# Reading Substitutions in a Nanobody Against a DnaB-like Helicase Domain

The target is the DnaB-like helicase N-terminal domain protein of Orientia tsutsugamushi.

Target sequence: MEKDLAKIAPNNIQAEQMILRAILINNRALYNINEFLLPEHFYEPLHGKIYKSINLIISKGISATVISLKNMLGNELVFEEIGGVDYLAKLTTLALS

Starting nanobody, numbered sequentially along the chain: QVQLVESGGGMVQPGGSLRLSCAASGFTDIFTYFSWVRRAPGKGPEWVSDISAGFRRTYYADSVKGRFTISRDNAKNTLYLQMNSLKPEDTALYYCVKTIYDFDSSIVSWGQGTQVTVSS

This is the structural model for those sequences.
Amino acid sequence: MEKDLAKIAPNNIQAEQMILRAILINNRALYNINEFLLPEHFYEPLHGKIYKSINLIISKGISATVISLKNMLGNELVFEEIGGVDYLAKLTTLALS
Amino acid sequence: QVQLVESGGGMVQPGGSLRLSCAASGFTDIFTYFSWVRRAPGKGPEWVSDISAGFRRTYYADSVKGRFTISRDNAKNTLYLQMNSLKPEDTALYYCVKTIYDFDSSIVSWGQGTQVTVSS
């Protein structure tokens, strides 16, 4: 019997992680993506919030980084409860594994 | 190791209610989803409901929406499925499933299941 929940469940969590990582590694990737992808398309609400924040930061001419995202998101209680800055750092560093 | 133990199954008449529980040892991770999956006799697995690590978002299959409620008690490391207005087609072995999503891999843990039988 198949035990891979990804084949059963209607979600794209890993794809969401990879999209966010691609944008944080190279902010210019957002220009190719934001034509099709809105924050409400994310299955995980935290990922949608991060994506929205990235769009806002970049729209102001600022680089979206762990630091600028922390400054925008750091007062969100749910964000801190799930390890906040550590999650953002993982998004930018897991390309090496 | 992660261990998932379901309970709360049994026999119930149509229209009745049951509350399933899933005790999870090692029950915390920031990339974790908890799910209920069921398997009716002679059928493949059917996803029923998810709850995210953020505790604020729940998701349901159309077949159970409005009747089933997934919830989580962090203090007890316990996942619940409240099942109301039960129908014969809800008869199945119900599994608690923990999935850790880690970019290019996932770790999936299944409980042993608890039987729910809805019949008159």

All structures and outcomes here are computed predictions about the binding interface, not measurements.

## Mutant 1

With isoleucine in place of Ser35 and leucine in place of Tyr101, is the nanobody a stronger binder?

Result: No, it is predicted to be weaker, and the start remains the running best.

Ser35 only grazes target Leu5, but Tyr101, in CDR3, hydrogen-bonds to target Asn11 and rests against Ile13 and Gln14. Leucine has neither ring nor hydroxyl, which may matter, although the mutant cannot be placed reliably.

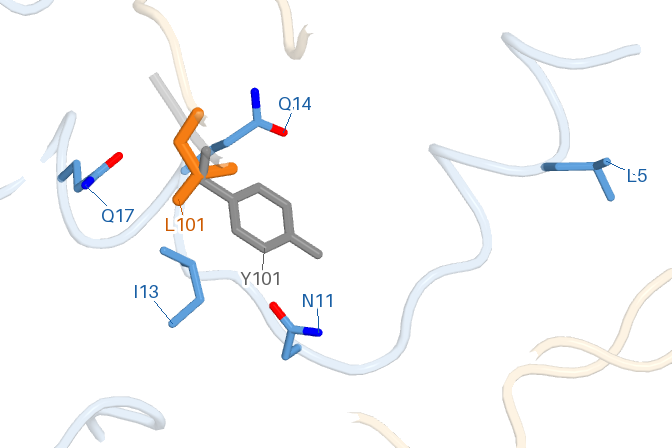
Leucine in place of Tyr101, with the old side chain gray, the new one orange, and target residues including Asn11, Ile13 and Gln14 blue. Each close-up shows one of several predicted models, with close polar atoms joined by dashes; the description keeps to bonds found in a majority of the models.

## Mutant 2

Is the binder improved by valine in place of Ile30?

Result: It appears so; predicted binding improves, and this becomes the running best.

In CDR1, isoleucine touches target Ile82 and Tyr87. Valine keeps only Tyr87, while binder Ser52 gains contact with target Pro45. Perhaps the shorter side chain lets the loops settle differently.

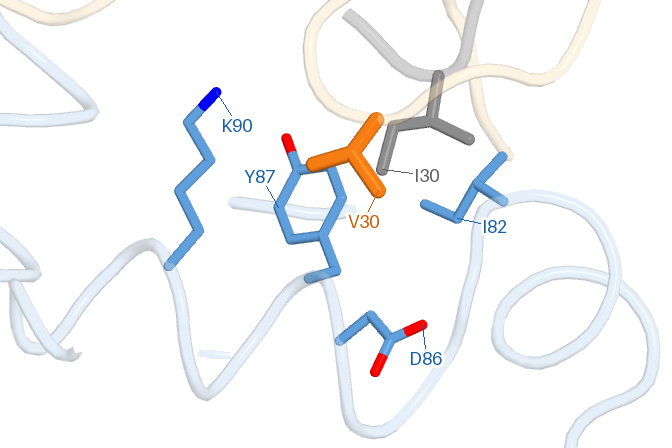
Valine in place of Ile30, beside target Ile82 and Tyr87.

## Mutant 3

How does affinity compare with asparagine in place of Tyr59, phenylalanine in place of Tyr101, glutamate in place of Asp102 and threonine in place of Ser106?

Result: It is predicted to fall far short of the running best.

No dependable pose emerges. Asp102 and Ser106 scarcely reach the target, whereas Tyr59 hydrogen-bonds to the backbone of target Tyr43, and Tyr101 to target Asn11. Removing both tyrosine hydroxyls is a plausible cost.

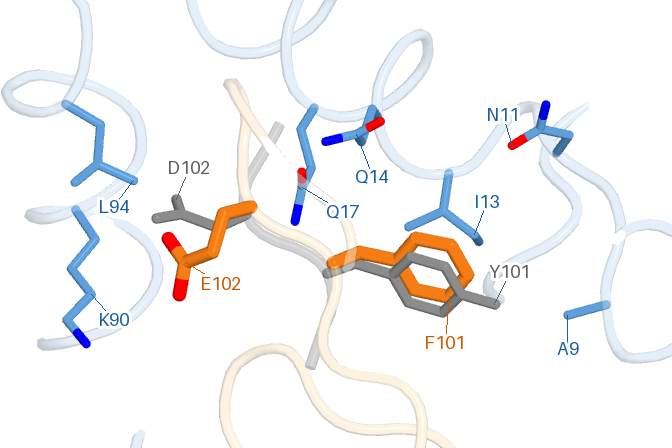
Phenylalanine in place of Tyr101 and glutamate in place of Asp102, near target Asn11, Gln14 and Gln17.

## Mutant 4

Do valine in place of Gly54 and leucine in place of Phe103 make a stronger binder?

Result: No, a far weaker one in the prediction.

The Gly54 backbone hydrogen-bonds to target Glu44, and Phe103 lies against target Gln17, Met18, Arg21 and Leu91. Either substitution could disturb these contacts, but the mutant's placement is uncertain.

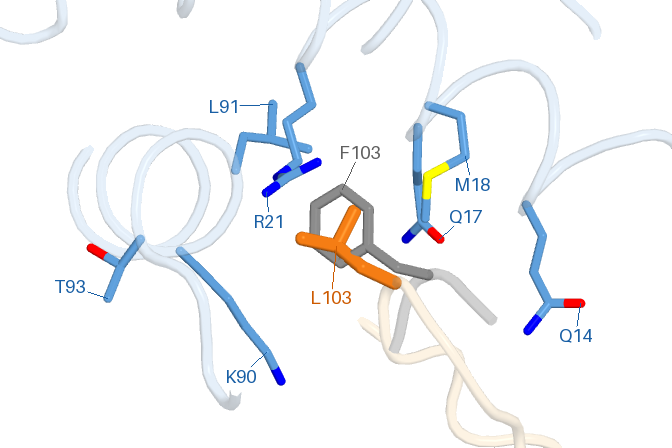
Leucine in place of Phe103, among target Gln17, Met18, Arg21 and Leu91.

## Mutant 5

Is the binder improved by isoleucine in place of Phe31, valine in place of Phe103, phenylalanine in place of Asp104 and threonine in place of Ser105?

Result: It appears so; modelled binding improves, and all four carry forward.

The pose shifts. Phe104 takes over target Gln17, Met18 and Arg21 from Phe103, while Val103 meets target Tyr87, Lys90, Leu91 and Leu94. Ile31 keeps target Tyr87 and reaches Glu44 and His47; Thr105 loses a backbone hydrogen bond to target Gln14. Two adjacent nonpolar side chains may cover these helices better than one, though no substitution is isolated.

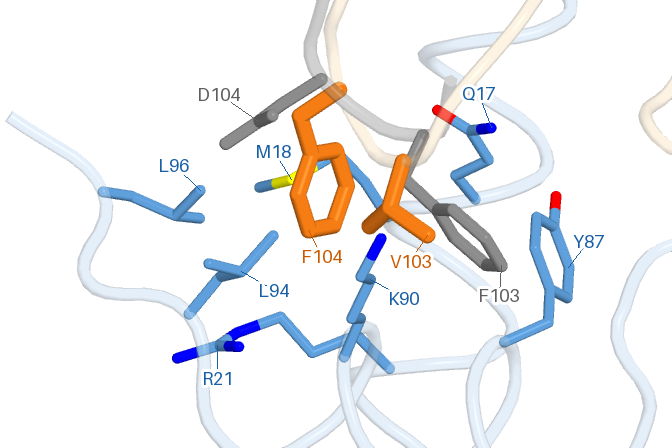
Valine in place of Phe103 and phenylalanine in place of Asp104, near target Met18, Arg21 and Tyr87, with the old binder laid onto the new pose.

## Mutant 6

How does the binder fare with phenylalanine in place of Asp29, serine in place of Val30, tyrosine in place of Phe55 and phenylalanine in place of Val103?

Result: Its computed affinity falls far below the running best's.

Asp29 and Val30 are peripheral, while Phe55 contacts target Pro45, Leu46 and Val78. A ring at 103 might now crowd Phe104, but there is no trustworthy pose to confirm it.

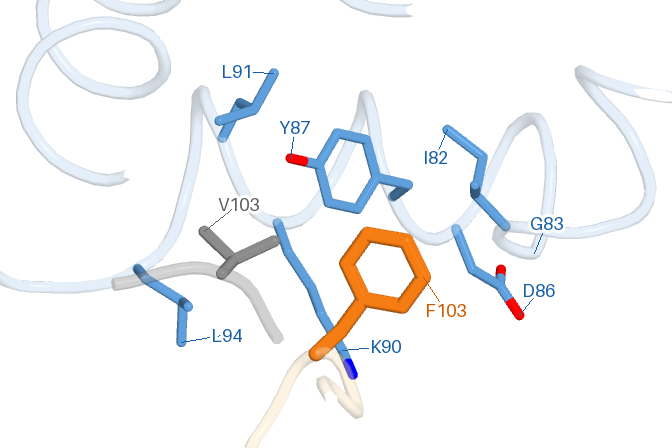
Phenylalanine in place of Val103, laid onto the earlier design's pose, near target Tyr87, Lys90 and Leu91.

## Mutant 7

Is binding stronger with glycine in place of Ser52 and valine in place of Gly54?

Result: Yes, it is predicted to be stronger, and both are kept.

Position 52 has no steady contact before or after. Gly54 skims target Glu81, whereas Val54 skims the nonpolar Val78 and Ile82. Such light contacts do not really explain the gain.

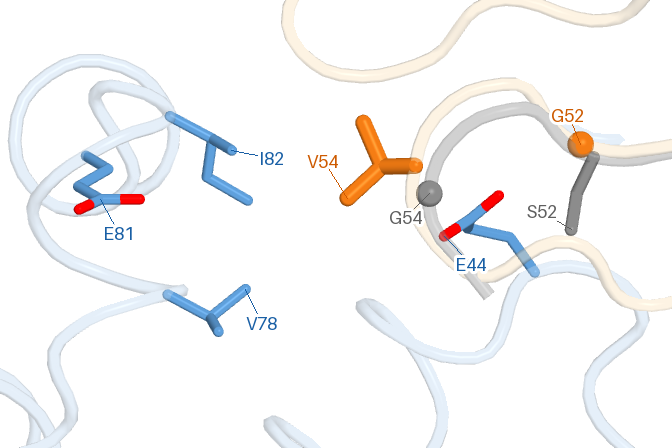
Glycine in place of Ser52 and valine in place of Gly54, near target Glu44, Val78 and Ile82.

## Mutant 8

Do isoleucine in place of Val30 and serine in place of Gly52 improve the binder?

Result: It appears not; predicted binding is about the same, and the running best stands.

Ile30 extends beyond target Ile82 to Leu46 and Tyr87, and Ser52 brushes target Glu44. Losses elsewhere, including binder Trp47 against target Ile8, may offset this.

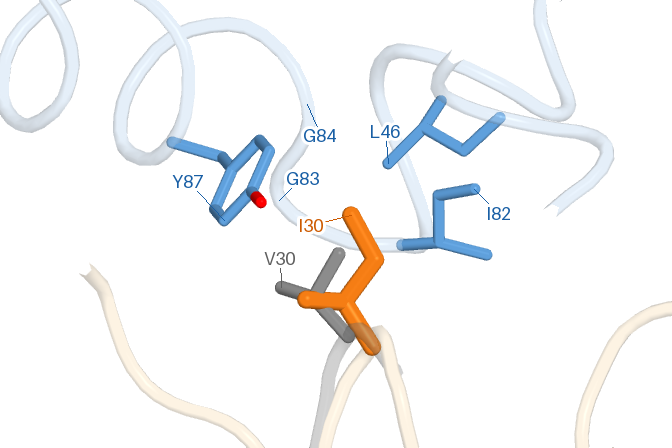
Isoleucine in place of Val30, beside target Leu46, Ile82 and Tyr87.

## Mutant 9

How does a mutant with valine in place of Asp50 and aspartate in place of Phe104 compare with the running best?

Result: It falls far short in predicted affinity.

Val50 cannot keep the hydrogen bond to target Tyr43. Asp104 gains a salt bridge with target Arg21 but gives up the ring's packing on Gln17, Met18, Arg21 and Leu96. The charge pair apparently cannot repay the combined losses.

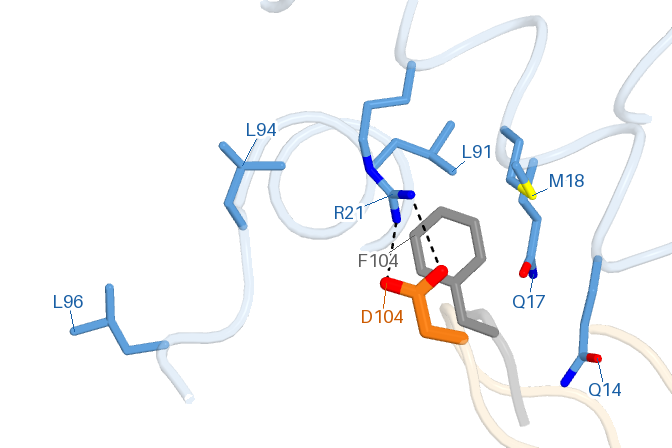
Aspartate in place of Phe104, near target Gln17, Met18 and Arg21.

## Mutant 10

Is binding stronger with aspartate in place of Ser35, glycine in place of Asp50, arginine in place of Phe55 and alanine in place of Asp102?

Result: No, it is computed to be weaker.

Asp35 finds no partner. Gly50 loses the hydrogen bond to target Tyr43, and Ala102 the salt bridge with target Lys90. Arg55 leaves target Pro45 and Leu46, a nonpolar patch that probably suits a charge poorly.

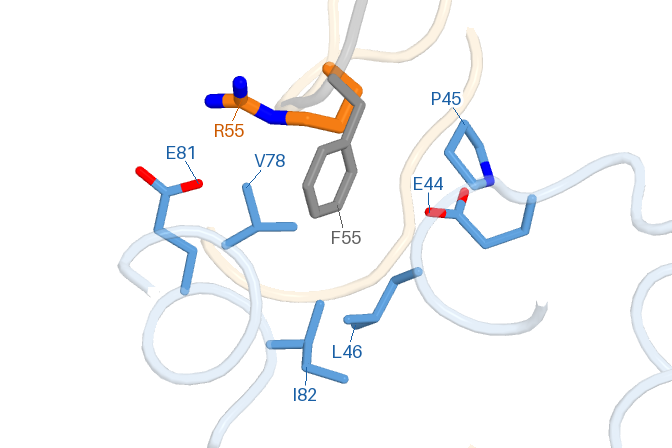
Arginine in place of Phe55, near target Pro45, Leu46 and Val78.

## Mutant 11

Is the binder improved by valine in place of Tyr33?

Result: It appears not; predicted binding worsens greatly.

Tyr33, in CDR1, lies against target Tyr43 and hydrogen-bonds to its backbone and to Glu44. Valine, short and without a hydroxyl, only brushes target Ile13 and Tyr43. Here the loss belongs to one substitution, suggesting that this position needs reach and a polar tip.

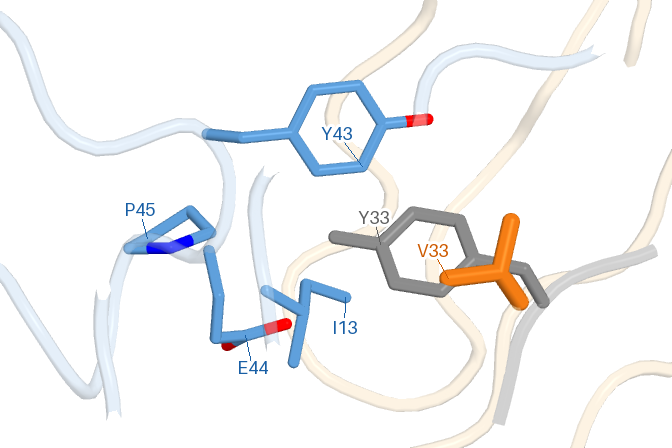
Valine in place of Tyr33, near target Ile13, Tyr43 and Glu44.

## Mutant 12

Where does affinity stand with phenylalanine in place of Ile31, lysine in place of Arg56, histidine in place of Arg57 and leucine in place of Val103?

Result: Far below the running best, by prediction.

Arg56 has no steady partner, but Arg57 hydrogen-bonds to the backbone of target Phe42. Ile31 and Val103 both touch target Tyr87, where larger side chains might fit poorly. With the pose unresolved, the cause stays open.

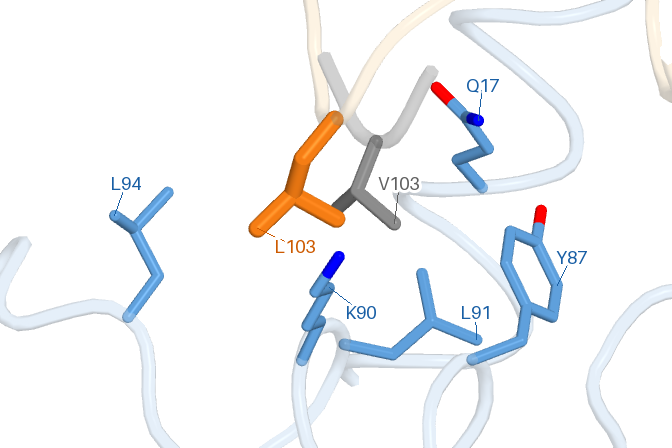
Leucine in place of Val103, among target Tyr87, Lys90 and Leu91.

## Mutant 13

Do methionine in place of Asp50, leucine in place of Arg57, valine in place of Tyr59 and phenylalanine in place of Tyr101 strengthen binding?

Result: No, modelled binding is far weaker.

Tyr101 touches target Ile13, while the three original CDR2 residues hydrogen-bond to the target loop at Phe42 and Tyr43. Nonpolar side chains cannot supply those bonds, which may be why no convincing pose appears.

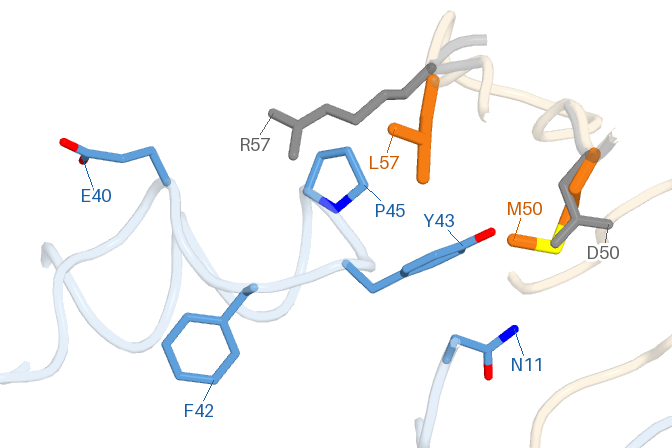
Leucine in place of Arg57 and methionine in place of Asp50, laid onto the earlier design's pose, near target Phe42, Tyr43 and Pro45.

## Mutant 14

Is the binder improved by isoleucine in place of Val30, methionine in place of Phe55 and serine in place of Thr105?

Result: It appears so; computed binding improves, giving a new running best.

Ile30 adds target Leu46 and Tyr87, while flexible Met55 keeps target Pro45 and trades Leu46 and Val78 for Glu44. Ser105 restores the backbone hydrogen bond to target Gln14, and binder Asp29 gains a salt bridge with target Lys90. Together these seem to outweigh losses such as binder Asp102's backbone bond to target Gln17.

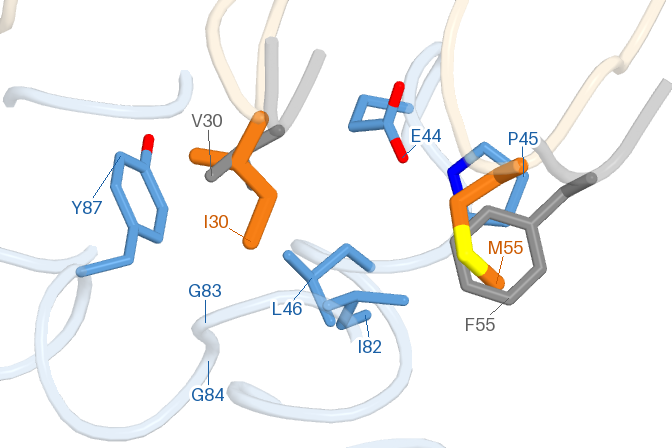
Methionine in place of Phe55 and isoleucine in place of Val30, near target Glu44, Pro45, Leu46 and Tyr87.

## Mutant 15

How does affinity compare with tyrosine in place of each of Arg57, Asp102 and Val103?

Result: It is predicted to fall far short of the running best.

Tyr57 retains target Pro45, and Tyr102 gains a backbone hydrogen bond to target Gln17. Tyr103 trades target Met18 and Leu91 for Tyr87 and Leu94, and binder Asp29 loses its salt bridge. Bulk may displace CDR3, but these mixed changes only partly explain so large a drop.

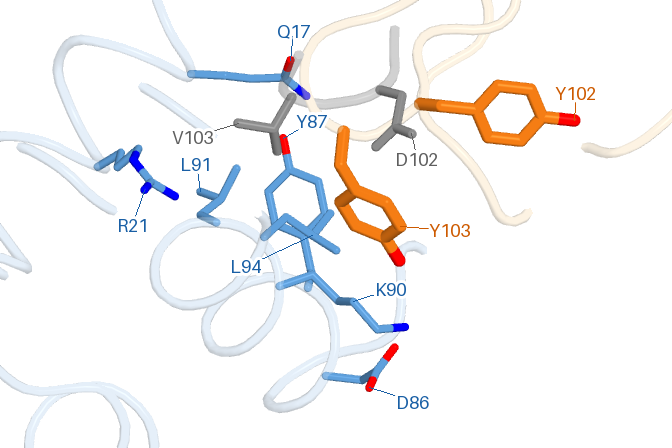
Tyrosine in place of both Asp102 and Val103, near target Gln17, Tyr87 and Lys90.

## Mutant 16

Is binding stronger with phenylalanine in place of Asp29, tyrosine in place of Met55 and threonine in place of Ser105?

Result: No, it is expected to be far weaker.

Phenylalanine cannot form Asp29's salt bridge with target Lys90. Met55's contacts with target Glu44 and Pro45, and Ser105's bond to target Gln14, may also suffer, but the pose is too uncertain to tell.

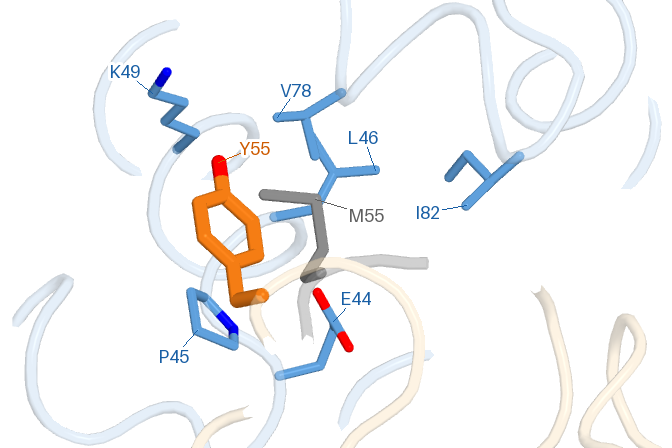
Tyrosine in place of Met55, near target Glu44, Pro45 and Leu46.

## Mutant 17

Do histidine in place of Tyr33, methionine in place of Val97, tryptophan in place of Phe104 and asparagine in place of Ser106 improve the binder?

Result: It appears not; predicted binding worsens sharply.

His33 keeps the hydrogen bond to target Glu44, and positions 97 and 106 remain marginal. Trp104 holds target Arg21 but loses Met18 and Ala95, while binder Ser105 loses its bond to target Gln14. The larger ring may fit poorly, though it is not tested alone.

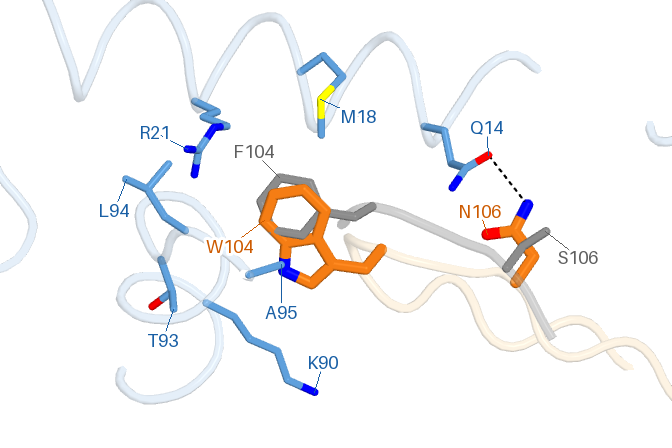
Tryptophan in place of Phe104 and asparagine in place of Ser106, near target Gln14, Met18 and Arg21.

## What does this target want from a binder?

The overall best is mutant 14, which inherits from mutants 2, 5 and 7 and is predicted to bind far better than the start. Its net differences are Ile31, Gly52, Val54, Met55, Val103 and Phe104.

Its sequence: QVQLVESGGGMVQPGGSLRLSCAASGFTDIITYFSWVRRAPGKGPEWVSDIGAVMRRTYYADSVKGRFTISRDNAKNTLYLQMNSLKPEDTALYYCVKTIYDVFSSIVSWGQGTQVTVSS

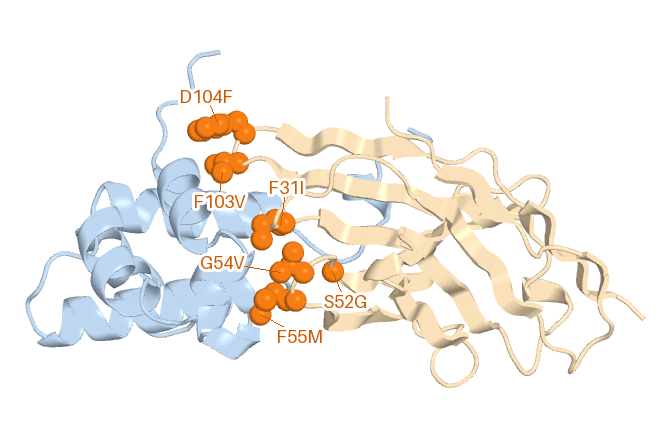
The final complex, with the target pale blue, the binder pale orange, and side chains that differ from the start as orange spheres.

The predictions favor hydrogen-bonding partners for the target loop at Tyr43 and Glu44: binder Tyr33, which has the clearest evidence, along with Asp50 and Tyr59. Tyr101, against target Ile13, also seems worth keeping, although it is only ever replaced alongside other residues.

On the helices, they favor nonpolar side chains of suitable size: compact Val103 against target Met18, Lys90 and Leu91, aromatic Phe104 against target Met18 and Arg21, and branched aliphatic residues at binder positions 30, 31 and 54 around target Ile82 and Tyr87. Binder Met55 covers target Pro45, and binder Asp29 pairs with target Lys90.

They disfavor stripping polar groups from binder positions 33, 50 and 59. Once Val103 and Phe104 are paired, mutants that enlarge the first or put aspartate or tryptophan at the second also fare badly, with the caution that each carries other substitutions too.